# Nanobody substitutions against a winged helix DNA-binding protein

The target was a winged helix DNA-binding protein from Actinomycetes.

Target sequence: MSDPHPTVGLDDTVHQRTRLGILALLRSGVSMEFGALRDTLHLTDGNLNRHIKVLDEAGLIEGSRTTGRGRPRTWFTITEAGRAALDTELTALRALIAAAEE

Starting nanobody, numbered sequentially along the chain: QVQLVESGGGLVQAGGSLRLSCAASGRTDDITVMGWFRRAPGKEREFVATITRSNGRTFYTDSVKGRFTISRDHAKNTVSLQMNSLRPEDTAVYYCAARVRLYEGDVYRRFKYWGQGTRVTVSA

Predicted structure:
């Protein structure tokens, strides 16, 4: 009995260029501010917000808002579900790379 | 407000099966994700499985993949965890949790509602 093809382990919520980048940056459990994520990934506000909403609706990230004298800042961290989903994705990608290099 | 009530815990021998259930009541329209977490003696609570309300997409921690299946019943706002091939290391109190949608302008989201937990003991 053969193992399923590596692409079977890829998940549409995680396997998207921008969302994969967001999860990877947050994987360590670090908290990152909206602007820092945007600038690091070279995104517009609208593009980042769209992908943040997808990840949030799936429960893979969570946000918090800080308030004070300046503009409110929104910070994001990966959830346990998000780390698990990213790790599954990375395992599938490693297998795919190995298969392609044969 | 959302109330979560777990059921189905118990004592089972290794290799056995158990089905946990979680019923949500109250303001359930705002729920976006439901899931299961567990706390083993002397350890921190850990993620087990989640399911999204909108499209039923599931996520699992690695140690339970292939053995546990999370499922939902739309009509009753109930989430179940079918646990097969149980091992002693699955012994824990299992908690149902729900994440809710916040209104426009609120970005902070987390699992806000938690059940009281149901004990699962897996004997060697």
């Amino acid at each position: 009995m053969s193992d399923p093809h590596p692409t079977v382990g890829l998940d549409d919520t995680v396997h998207q260029r921008t969302r994969l980048g967001i999860l990877a940056l947050l994987r360590s459990g670090v908290s990152m501010e909206f602007g820092a994520l945007r600038d690091t990934l070279h995104l517009t506000d609208g593009n980042l917000n769209r992908h943040i909403k997808v990840l949030d609706e799936a429960g893979l990230i969570e946000g918090s808002r800080t308030t004070g004298r300046g503009r409110p800042r929104t910070w994001f961290t990966i959830t346990e579900a998000g780390r698990a989903a990213l790790d599954t994705e990375l395992t599938a990608l490693r297998a795919l790379i190995a298969a392609a290099e044969e | 407000q959302v109330q979560l009530v777990e059921s189905g815990g118990g004592l089972v021998q290794a290799g056995g099966s158990l089905r946990l259930s979680c019923a949500a009541s109250g303001r359930t329209d705002d729920i976006t994700v439901m899931g299961w977490f567990r706390r083993a003696p002397g350890k921190e609570r850990e993620f087990v499985a989640t399911i999204t309300r909108s499209n039923g997409r599931t996520f699992y921690t690695d140690s339970v993949k292939g053995r546990f299946t999370i499922s939902r019943d739309h009509a009753k706002n109930t989430v179940s965890l079918q646990m097969n091939s149980l091992r002693p290391e699955d012994t824990a109190v299992y908690y149902c949790a729900a994440r809710v949608r916040l209104y426009e302008g609120d970005v902070y989201r987390r699992f806000k509602y938690w059940g009281q937990g149901t004990r699962v003991t897996v004997s060697a």

All structures and outcomes were computed, and none was measured by experiment.

1. Against the starting design, the first incumbent, arginine in place of Tyr108 in the binder's CDR3 likely tied on predicted binding. The tyrosine had rested against target Gly63, whereas the arginine found no lasting partner. Elsewhere, binder Phe59 gained contact with target Ala58, and binder Arg99 with target Glu62, which may have offset the loss. Tyr108 stayed.

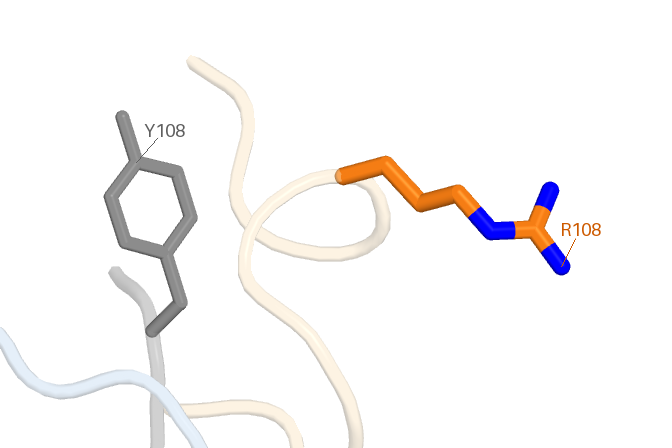
Arginine (orange) in place of Tyr108 (gray), with the old binder laid onto the new pose and no target residue (otherwise blue) near enough to draw. In every panel, a dashed line is a polar contact in that particular model; some don't hold up in repeat predictions, and the text doesn't count them.

2. The binder bearing tyrosine in place of Thr50 in CDR2 was predicted to underperform the incumbent. The threonine had only grazed target Ala81, and the mutant could not be placed reliably on the target. A large ring may not have fitted there, though no dependable contacts showed this. Thr50 was kept.

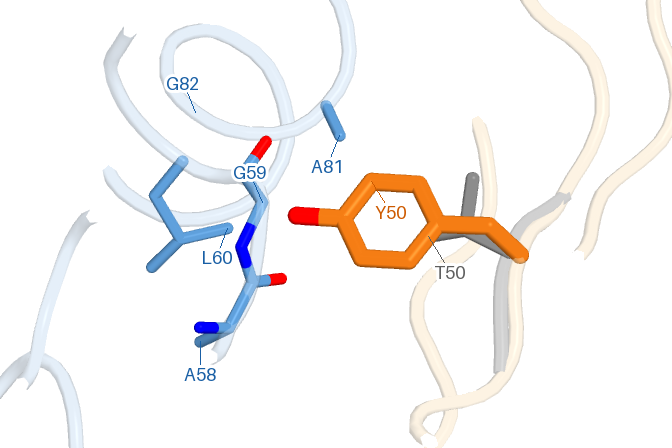
Tyrosine in place of Thr50, laid onto the earlier pose beside target Ala58, Gly59, Leu60, Ala81 and Gly82.

3. For binding to the target, valine in place of Thr52 in CDR2 was predicted to be strongly beneficial. Both residues lay against Ala58 in a target helix. Valine has nearly the shape of threonine but carries a methyl instead of the hydroxyl, so it probably suited the nonpolar alanine better without needing more room. This mutant became the incumbent.

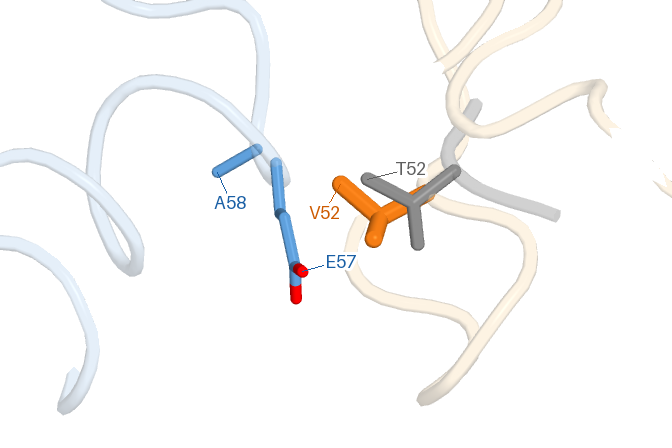
Valine in place of Thr52, with target Glu57 and Ala58.

4. Against the incumbent, glycine in place of Arg109 in CDR3 likely won on predicted binding. The arginine had merely brushed target Glu62, while the glycine backbone formed a hydrogen bond to target Asp56. Binder Tyr108 lost its backbone hydrogen bond with target Gly63, and binder Arg110 lost its packing and salt bridge with target Glu62. Glycine's flexibility may have let the loop settle in a way that outweighed these losses. The substitution was carried forward.

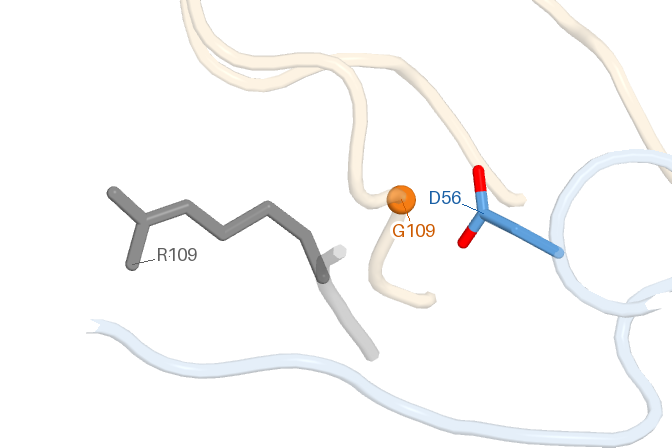
Glycine in place of Arg109, with target Asp56.

5. The binder bearing serine in place of Phe59 in CDR2 was predicted to fall far short of the incumbent. The ring had sat against target Leu60 and Ala85, but serine scarcely reached them or target Ala81. A small polar group probably left this hydrophobic patch poorly covered. Binder Tyr108 regained its backbone bond with target Gly63, while binder Arg101 lost its salt bridge to target Glu57. Phe59 stayed.

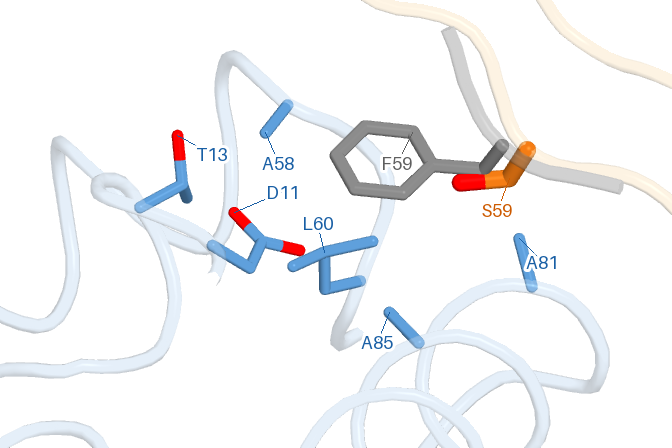
Serine in place of Phe59, with target residues including Leu60, Ala81 and Ala85.

6. For binding to the target, methionine in place of Phe59 in CDR2, with lysine in place of Arg101 and glutamate in place of Gly105 in CDR3, was predicted to be strongly detrimental. Methionine held on to target Ala85 but not Leu60. Lysine moved the salt bridge from target Glu57 to Asp56, and glutamate made no stable contact where glycine had skimmed target Arg65. Thinner hydrophobic coverage was a plausible cause, but the effects could not be separated. None was kept.

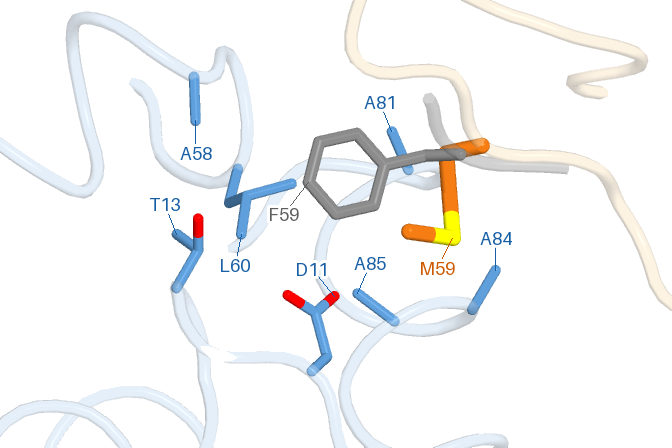
Methionine in place of Phe59, with target residues including Leu60, Ala81, Ala84 and Ala85.

7. Against the incumbent, serine in place of Asp30 in CDR1, lysine in place of Arg57 in CDR2 and asparagine in place of Leu102 in CDR3 together likely won on predicted binding. Lysine preserved the arginine's salt bridges to Asp11 and Asp12 in a target loop but dropped its hydrogen bond to target Thr13. Binder positions 30 and 102 had no persistent target contact before or after, and binder Thr32 newly met target Glu57. These contacts did not clearly explain the gain or assign it to any one substitution. All three entered the incumbent.

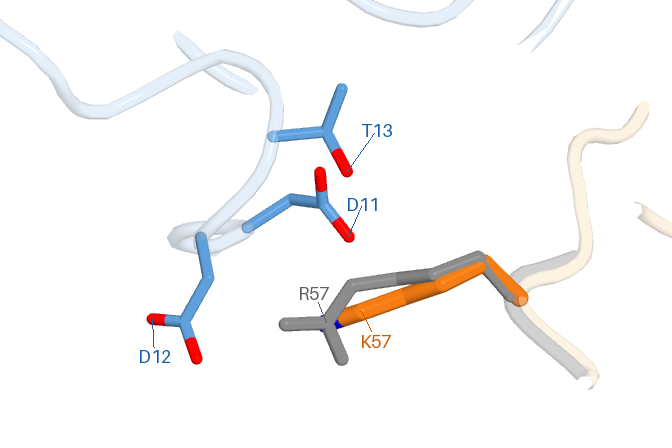
Lysine in place of Arg57, with target Asp11, Asp12 and Thr13.

8. The binder bearing valine in place of Thr50 and leucine in place of Phe59 in CDR2, plus lysine in place of Tyr108 in CDR3, was predicted to underperform the incumbent by a wide margin. In the incumbent, Thr50 lightly touched target Ala81, Phe59 covered target Leu60 and Ala85, and Tyr108 by now lay against target Asp56, Gly63, Thr74 and Phe76. The mutant's placement was too uncertain to read new contacts. Removing both aromatic rings may have cost too much packing, and the incumbent stood.

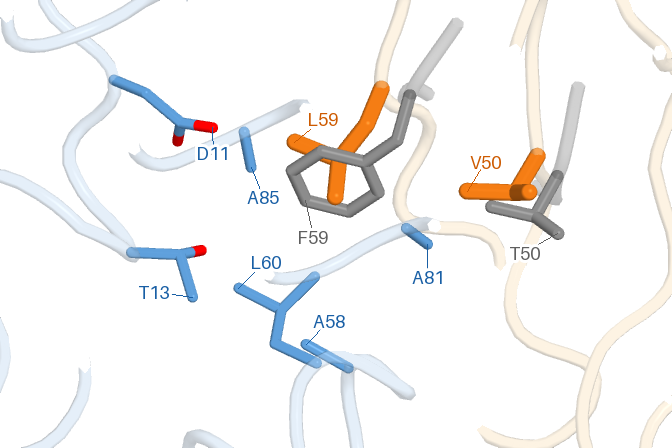
Leucine in place of Phe59 and valine in place of Thr50, with target residues including Ala58, Leu60, Ala81 and Ala85.

9. For binding to the target, serine in place of Val107, glutamine in place of Tyr108 and tyrosine in place of Gly109, all in CDR3, were together predicted to be strongly detrimental. None of the new residues engaged the target steadily. The Tyr108 packing disappeared, as did the valine's faint contact and the glycine's hydrogen bond with target Asp56. Binder Arg99 and Arg110 lost hydrogen bonds to the backbones of target Asp56 and Gly63, respectively, and binder Thr32 left target Glu57. This stretch of the loop appeared to have let go, and the mutant was discarded.

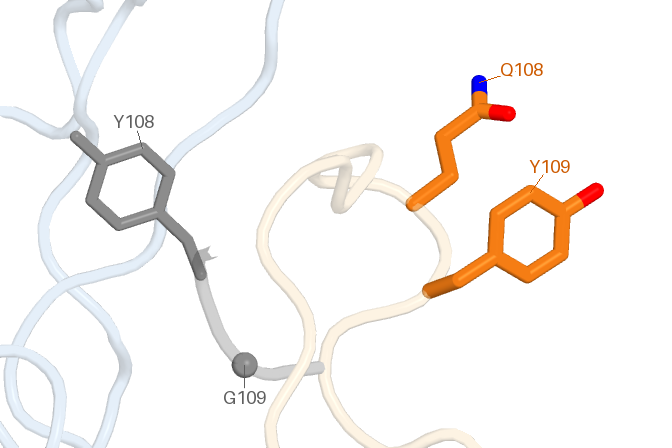
Glutamine in place of Tyr108 and tyrosine in place of Gly109, with the old binder laid onto the new pose and no target residue near enough to draw.

10. Against the incumbent, valine in place of Phe59 in CDR2 likely lost on predicted binding. Valine nestled against target Ala81, Ala84 and Ala85 but gave up Leu60. Binder Tyr108 gained target Ile52, while binder Thr32 and Arg110 lost their contacts with target Glu57 and Gly63, respectively. Hydrophobicity alone seemed insufficient without the ring's reach from target Ala85 to Leu60. Phe59 was retained.

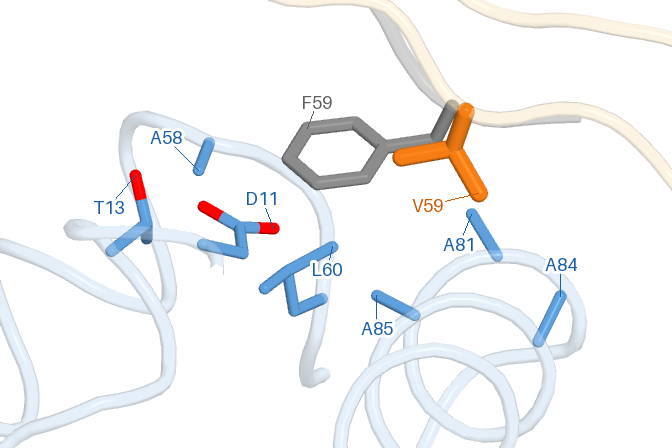
Valine in place of Phe59, with target residues including Leu60, Ala81, Ala84 and Ala85.

11. The binder bearing tyrosine in place of Val33 in CDR1, with isoleucine in place of Tyr108 and tyrosine in place of Arg110 in CDR3, was predicted to perform far below the incumbent. Binder position 33 moved from target Ala58 to Gly59. Isoleucine only grazed target Gly63 and Arg65 where Tyr108 had packed broadly, and binder position 110 traded its hydrogen bond to target Gly63 for packing against Glu62. The binder shifted, perhaps pushed by the added bulk, and lost other contacts, including the backbone hydrogen bond from its Phe47 to target Glu80. No single cause was isolated, and the incumbent remained.

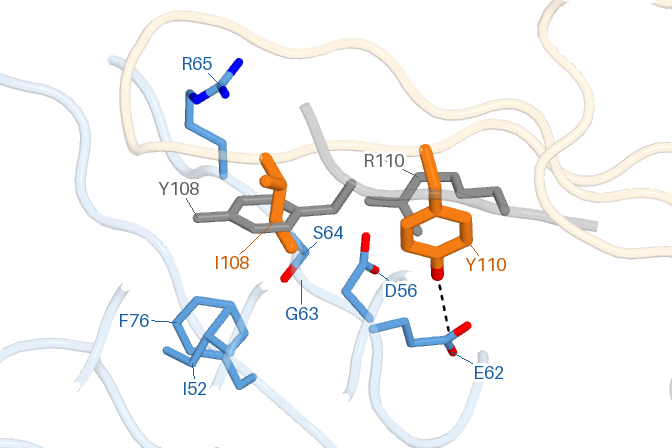
Isoleucine in place of Tyr108 and tyrosine in place of Arg110, with target residues including Asp56, Glu62, Gly63, Arg65 and Phe76.

12. For binding to the target, tryptophan in place of Val52 in CDR2 was predicted to be strongly detrimental. Valine had fitted against target Ala58, whereas the mutant yielded no trustworthy arrangement of the complex. The site probably favored a nonpolar group only if it was compact. Val52 stayed.

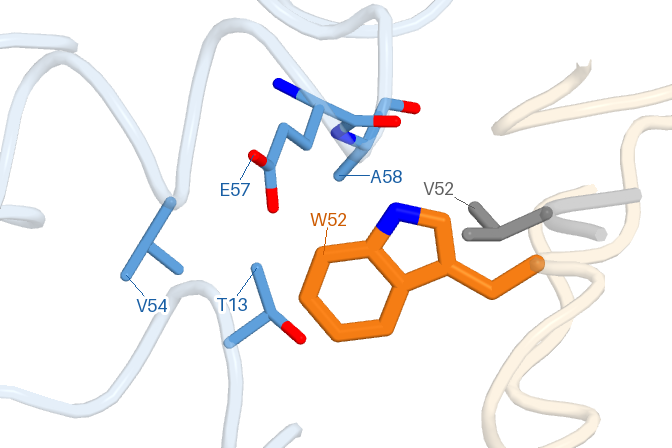
Tryptophan in place of Val52, with target Thr13, Val54, Glu57 and Ala58.

13. Against the incumbent, asparagine in place of Arg110 in CDR3 likely lost on predicted binding. Arginine had hydrogen-bonded to the backbone of Gly63 in a target strand. Asparagine, probably too short to do the same, made only glancing contact with target Glu62, and binder Thr32 also parted from target Glu57. Arg110 was kept.

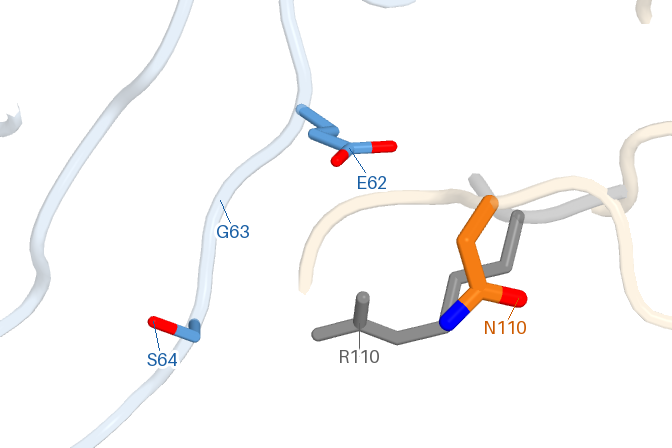
Asparagine in place of Arg110, with target Glu62, Gly63 and Ser64.

14. The binder bearing asparagine in place of Val107 in CDR3 was predicted to perform much like the incumbent. Either side chain only brushed target Asp56, suggesting that little depended on it. A new hydrogen bond from binder Asp106 to the backbone of target Arg65 brought no clear advantage, and Val107 stayed.

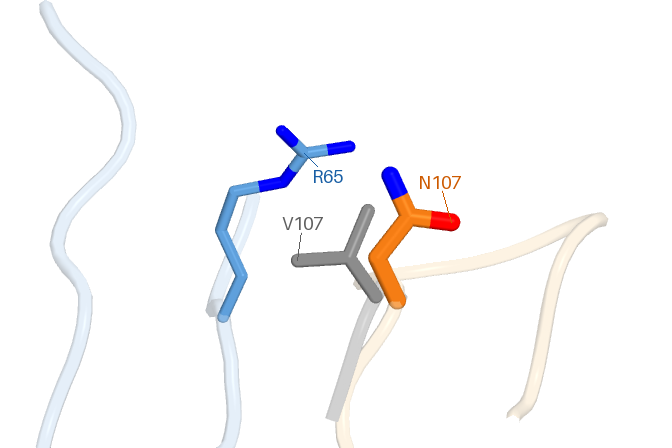
Asparagine in place of Val107, with target Arg65.

15. For binding to the target, isoleucine in place of Thr32 in CDR1, with leucine in place of Val52 and arginine in place of Lys57 in CDR2, was predicted to be strongly detrimental. Isoleucine still met target Glu57 and leucine still met target Ala58, but arginine paired with target Asp11 without Asp12. Binder Tyr108 gained target Ile52, and binder Arg110 lost its bond to target Gly63. Leucine's extra bulk or the reduced charge pairing may have contributed, though neither was tested alone. None was carried forward.

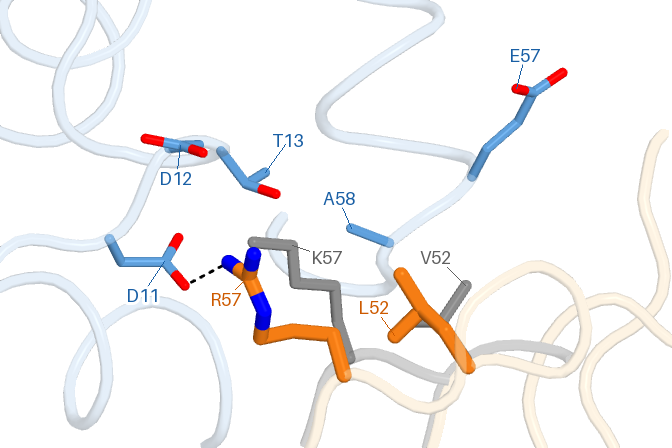
Arginine in place of Lys57 and leucine in place of Val52, with target Asp11, Asp12, Thr13, Glu57 and Ala58.

16. Against the incumbent, serine in place of Gly109 in CDR3 likely lost on predicted binding. Serine also hydrogen-bonded to target Asp56, as the glycine backbone had, but binder Thr32 lost contact with target Glu57. Since glycine had fared better than arginine too, the loop may have needed its backbone freedom or its lack of a side chain. Gly109 was retained.

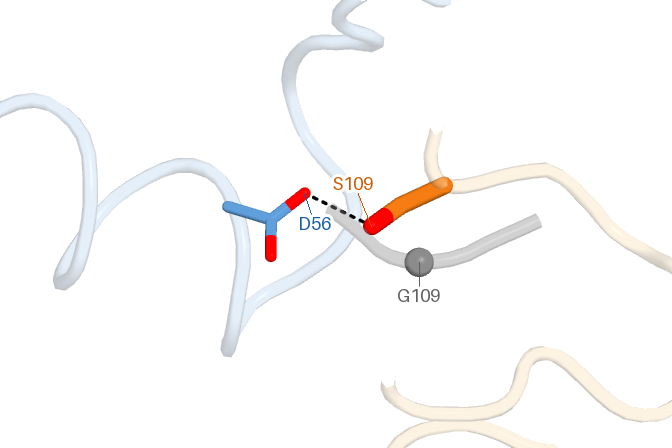
Serine in place of Gly109, with target Asp56.

The best design overall was mutant 7, which differed from the start by Ser30, Val52, Lys57, Asn102 and Gly109. Its interface was modelled with confidence, and it was predicted to bind far better than the starting nanobody.

Final sequence: QVQLVESGGGLVQAGGSLRLSCAASGRTDSITVMGWFRRAPGKEREFVATIVRSNGKTFYTDSVKGRFTISRDHAKNTVSLQMNSLRPEDTAVYYCAARVRNYEGDVYGRFKYWGQGTRVTVSA

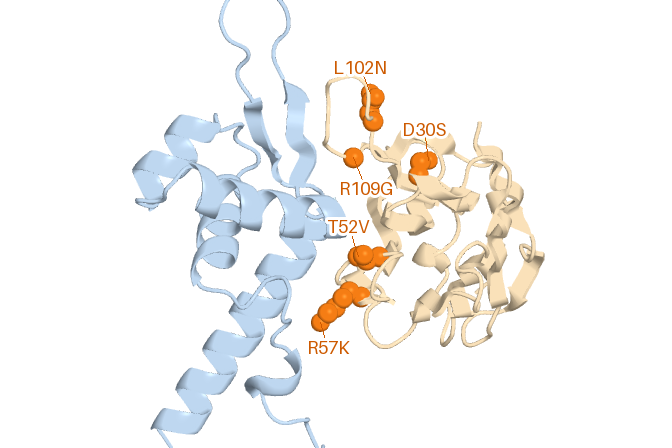
The whole final complex, with the target pale blue, the binder pale orange and the side chains that differ from the start as orange spheres.

In the binder's CDR2, the predictions favored a compact nonpolar valine at 52 against target Ala58 and a phenylalanine at 59 spanning target Leu60 and Ala85. A positive residue at binder position 57 paired with target Asp11 and Asp12, although lysine's advantage over arginine was never isolated.

In CDR3, they favored glycine at 109, bonding through its backbone to target Asp56, and a long hydrogen-bond donor, arginine, at 110 reaching target Gly63. Binder Tyr108 packed broadly in the best design, but its replacement was neutral at the start and unfavorable later only alongside other substitutions. Binder Arg99, never varied, engaged target Asp56, Gly59 and Ile61. Binder Thr32 and Val33 met target Glu57 and Ala58, while framework Phe47 and Lys65 held the target helix at Glu80, Ala81 and Thr88.

The predictions disfavored bulky rings at binder positions 50 and 52, smaller residues at 59 and 110, and even a small side chain at 109.